# Shaping a minibinder against a TusD homolog

The binder covers a largely hydrophobic helix, along with the neighboring loops and strand, on the sulfurtransferase TusD homolog of Vibrio vulnificus.

Target sequence: MSTLRYTLVVNGSVYGSQSARTAYQFASALIEKGHTLVSVFFYQDGVTNGTELTVPANDEFHLTKAWQQLAKQHNVRLETCVAAALRRGVVSQSEASQHGLLQHNLADGFEQAGLGSLAEAMLTQDRVVQF

Starting binder: SLPTMDELIARSRGFVGRVELTRSLEELIRLDADEDAEVASPLVKVAMRFREVAGREMSPGEVAEFKRKRDEFLALAREYRRRIARRGAQLAAQ

The binder's second and third helices face target residues L115, L118, A119, M122 and L123, with the charged E120 alongside. The binder is 94 residues long, so higher numbers belong to the target, and lower ones are the binder's unless stated otherwise. Every structure here is modeled, and every binding outcome is a prediction drawn from it rather than a measurement.

## Step 1: V44→L + R81→H

Binder V44 rests against target L118 and A119, while R81 forms a salt bridge with E120. For this variant, the predicted binding affinity declines, so the starting design stays.

L44 also reaches M122, but H81 loses the salt bridge, D36 leaves L115, and L43 leaves L123. The larger leucine may displace its helix, though the lost charge could also matter.

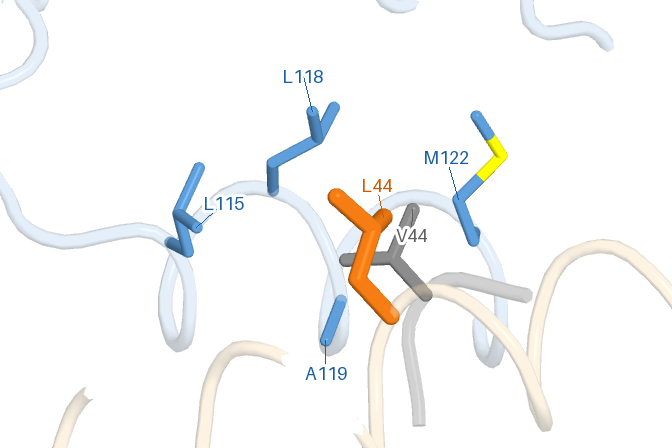
V44→L beside target L115, L118, A119 and M122, with the old side chain gray, the new one orange and target residues blue. These views use one predicted model apiece and draw its polar contacts as dashes; the text goes by what most predictions agree on, which may be fewer bonds.

## Step 2: I29→R + A77→Y

I29 grazes target Q98, and A77 has no stable contact. Seemingly, this variant's modeled affinity is much higher than the starting design's, and both mutations carry forward.

R29 still only grazes Q98, while Y77 settles against G116 and the R81 salt bridge disappears. Glycine leaves backbone exposed for a large side chain to cover, which may explain the gain, although neither mutation is tested alone.

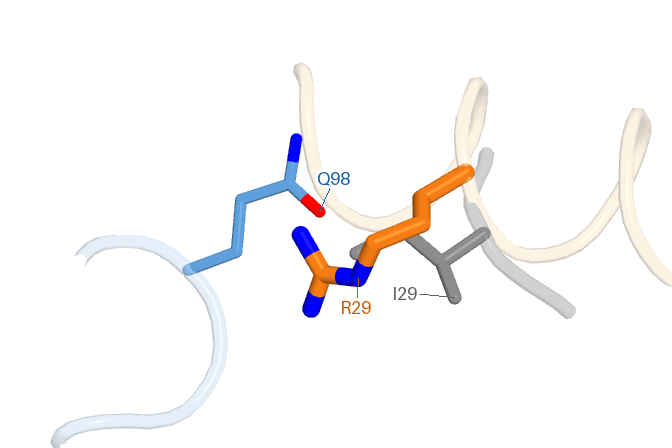
I29→R beside target Q98.

## Step 3: R29→Y + S41→F + R70→Y

R29 and S41 brush target Q98 and L115, respectively. R70 lies against L123 and hydrogen-bonds to its backbone. The model predicts greatly impaired binding, and the variant is dropped.

Y29 bonds to the Q98 backbone, F41 meets L115, and Y70 bonds to the E120 backbone. However, D36 loses its hydrogen bond, and L43 and V44 each lose some packing. The new rings may shift the binder at the expense of central contacts.

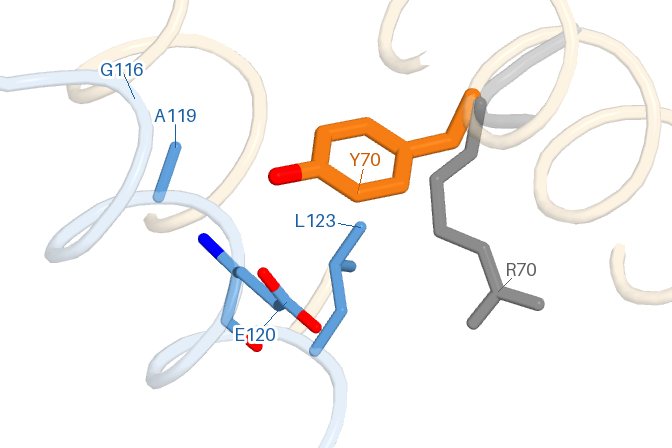
R70→Y near target A119, E120 and L123, with the old binder laid onto the new pose.

## Step 4: D36→M + M48→Q

D36 touches target L115 and hydrogen-bonds to its backbone, while M48 leans on M122. Predicted affinity declines for this pair, so neither is kept.

M36 touches the target's A83 and L115 but loses the hydrogen bond. Q48 stays on M122 and bonds to Q130. These additions probably do not repay the lost backbone bond or the reduced hydrophobicity beside M122.

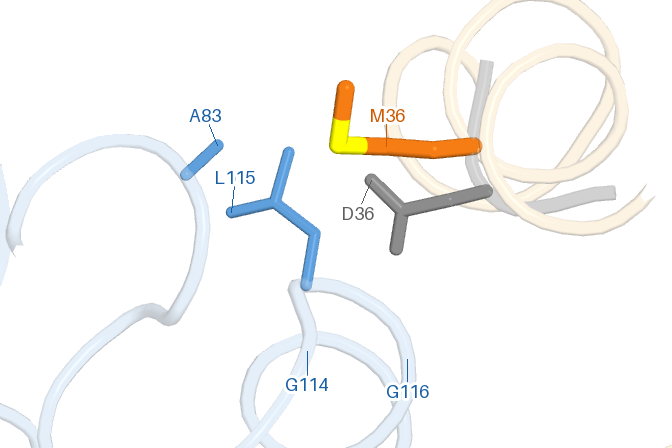
D36→M near target A83, G114, L115 and G116.

## Step 5: V44→E + A47→L

V44 sits on target L118 and A119, and A47 on M122 and L123. Compared with the best design so far, the variant appears to have much lower computed affinity and is set aside.

No reliable pose emerges, so the new contacts are unknown. Burying a charge at 44 and crowding position 47 are both plausible costs.

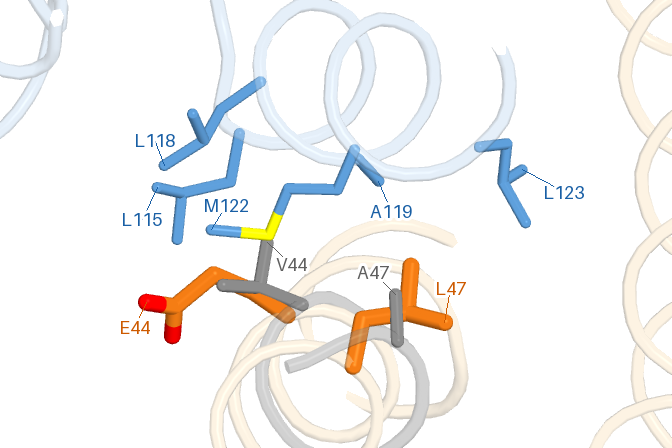
V44→E + A47→L with target L118, A119, M122 and L123.

## Step 6: D36→E + S41→F + L43→M

D36 bonds to the target's L115 backbone, S41 skims L115, and L43 contacts A119 and L123. The model reports improved binding, and all three mutations carry forward.

E36 and M43 preserve their positions' contacts, F41 presses against L115, and binder F73 and L74 now reach L123. Fuller hydrophobic coverage with the backbone bond intact is the likely benefit.

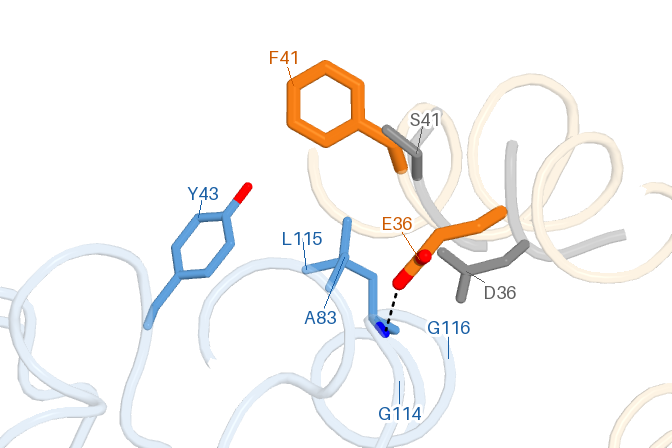
D36→E + S41→F near target Y43, A83 and L115.

## Step 7: A47→M + Y77→Q + R78→T

A47 touches target M122 and L123. In the best design so far, Y77 covers G116 and bonds to the S117 backbone, while R78 forms a salt bridge with E120. Predicted affinity declines sharply, and the variant is discarded.

Q77 and T78 make no lasting contact. M47 keeps its partners, but R51 loses its packing against M122, and F66 leaves L123. Crowding at 47 and a looser third helix may both contribute.

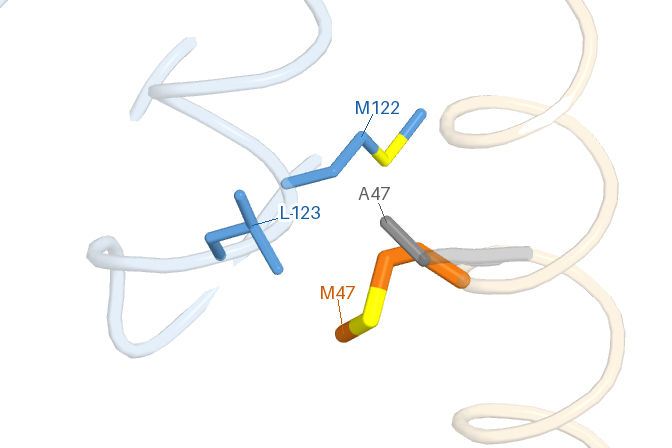
A47→M beside target M122 and L123.

## Step 8: R29→A + E36→M + F41→Y

R29 grazes target Q98, while E36 and F41 touch L115, with E36 bonding to its backbone. Modeled affinity looks much lower than that of the best design so far, which stays.

M36 and Y41 still touch L115, but A29 has no stable partner, and the backbone bonds from positions 36 and 77 vanish. As in step 4, methionine's lack of a side-chain oxygen is a likely contributor.

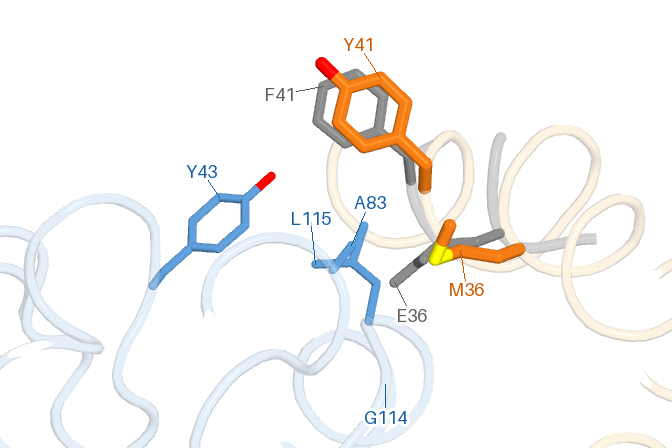
E36→M + F41→Y near target Y43, A83 and L115.

## Step 9: E36→V + V44→I + R51→H

E36 bonds to target L115, and V44 contacts L118 and A119. R51 lies against M122 and V128 and bonds to the backbones of M122, Q125 and D126. The model predicts severely impaired binding, so nothing is kept.

I44 touches more of the target, but V36 loses its bond, and H51 bonds only to M122. Packing from A40, F41 and M43 also thins. Histidine is probably too short to reproduce arginine's network, though any of these mutations could contribute.

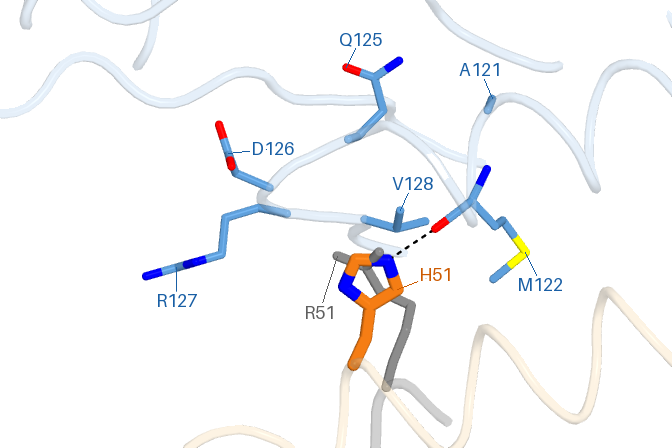
R51→H near target M122, Q125, D126 and V128.

## Step 10: R29→A + E57→R + Y77→L

R29 brushes target Q98, loop residue E57 has no stable contact, and Y77 engages G116 and S117. Predicted affinity holds roughly steady, leaving the best design so far unchanged.

A29 and R57 have no stable partners, and L77 only skims G116 and E120. R81 takes over the E120 salt bridge from R78 and bonds to the G116 backbone, which may offset the loss of tyrosine.

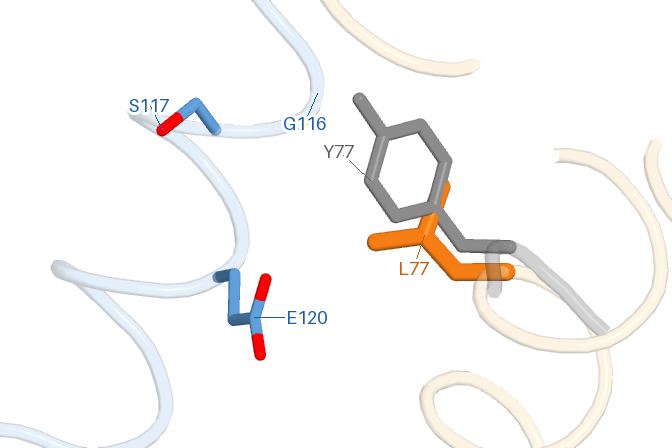
Y77→L near target G116, S117 and E120.

## Step 11: E36→D + F41→E + F73→W

E36 bonds to target L115, F41 rests on that residue, and F73 touches L123. This variant's computed affinity seems slightly higher, and all three mutations carry forward.

D36 keeps the backbone bond, and E41 still touches L115, so that contact needs no ring. W73 spans A119 and L123. Its broader ring may supply the small gain, but its effect is not isolated.

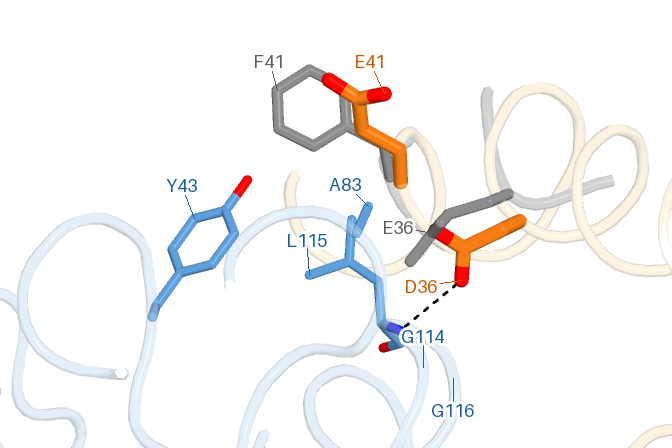
E36→D + F41→E near target Y43, A83 and L115.

## Step 12: E26→A + D36→N + A40→G

E26 has no stable contact, D36 bonds to target L115, and A40 rests against it. The model reports essentially unaltered binding, and the variant is not adopted.

A26 remains unengaged, G40 only grazes L115 and G116, and N36 preserves the backbone bond. This suggests that hydrogen bonding matters more than charge at 36.

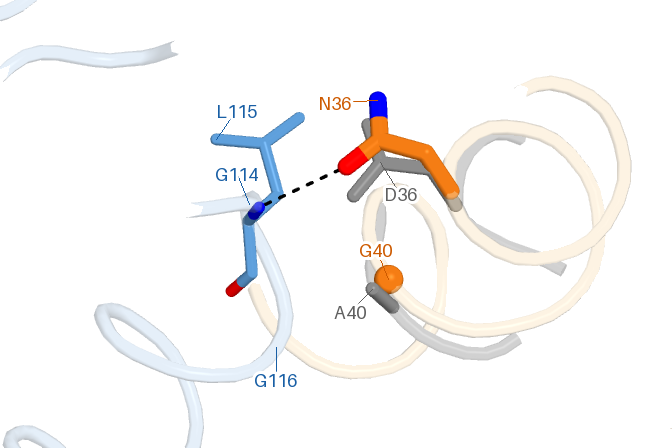
D36→N + A40→G beside target G114, L115 and G116.

## Step 13: G14→A + S24→T + E26→A

None of these binder residues has a stable target contact. Predicted affinity stays about level, and the mutations are left behind.

The replacements also make no stable contact, which probably explains the result. M48 loses its contact with M122 at no evident cost.

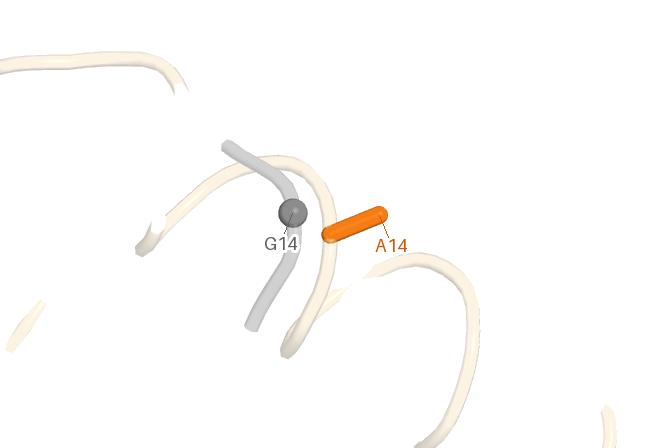
G14→A, with no target residue close enough to draw.

## Step 14: E20→D + R29→E + Y77→L

E20 has no stable contact, and R29 now touches target Q98 and bonds to its backbone. Y77 engages G116, S117 and E120. Modeled affinity appears about the same as that of the best design so far, which stays.

D20 remains unengaged. E29 touches Q98 and L77 touches E120, both without backbone bonds. R81 again replaces R78 at E120 and also bonds to S117, possibly compensating.

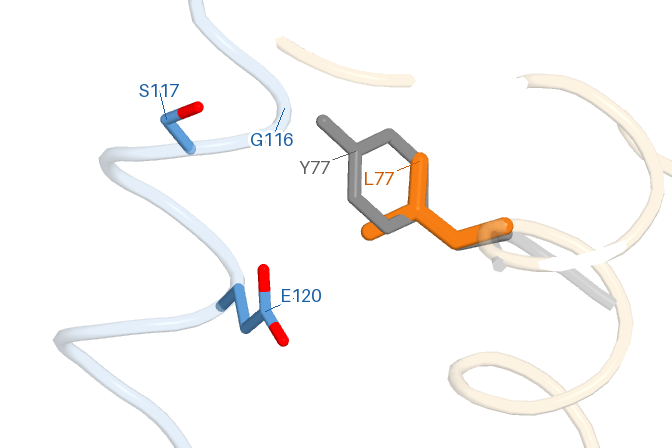
Y77→L beside target G116, S117 and E120.

## Step 15: D36→Y + R51→A + R70→Y

D36 bonds to the target backbone at L115, R51 does so at M122, Q125 and D126, and R70 leans on L123. The model predicts greatly impaired binding, and the variant is dropped.

The pose is too uncertain to assign contacts. Removing the backbone anchors at both ends of the target helix is a plausible cause.

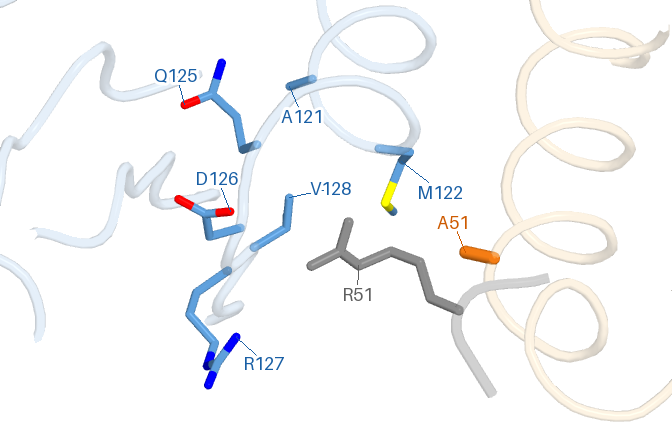
R51→A with target M122, Q125, D126 and V128.

## What this target wants from a binder

The best design overall comes from step 11 and is predicted to bind far better than the start. Its net mutations are I29→R + S41→E + L43→M + F73→W + A77→Y.

Final binder: SLPTMDELIARSRGFVGRVELTRSLEELRRLDADEDAEVAEPMVKVAMRFREVAGREMSPGEVAEFKRKRDEWLALYREYRRRIARRGAQLAAQ

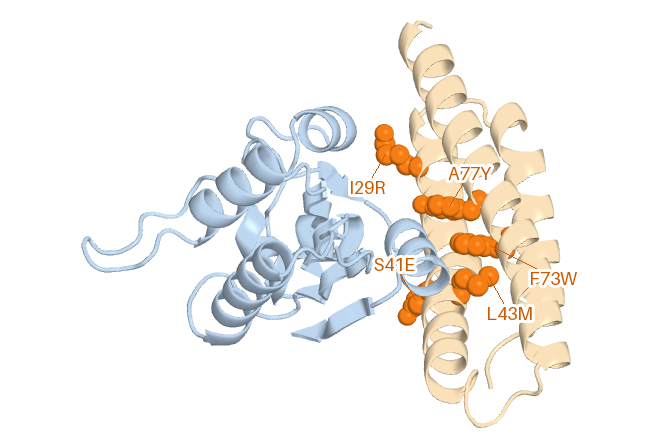
The final complex, with the target pale blue, the binder pale orange and side chains that differ from the start as orange spheres.

The predictions favor a hydrophobic center held between two backbone anchors, although grouped mutations make each position's role an inference. Binder position 36 suits D, E or N, which bond to target L115, and position 51 suits arginine, which reaches M122, Q125 and D126.

Between the anchors, the favored designs keep V44 and A47 compact and cover target A119 and L123 with M43 and an aromatic residue at 73. Position 77 suits tyrosine or leucine, with an arginine at 78 or 81 pairing with target E120. Position 29 is comparatively tolerant.

The predictions disfavor variants with a hydrophobic residue at 36, extra bulk or charge at 44, extra bulk at 47, a shorter side chain at 51, tyrosine at 70, or glutamine at 77 combined with threonine at 78. New contacts appear most useful when the anchors and central packing remain intact.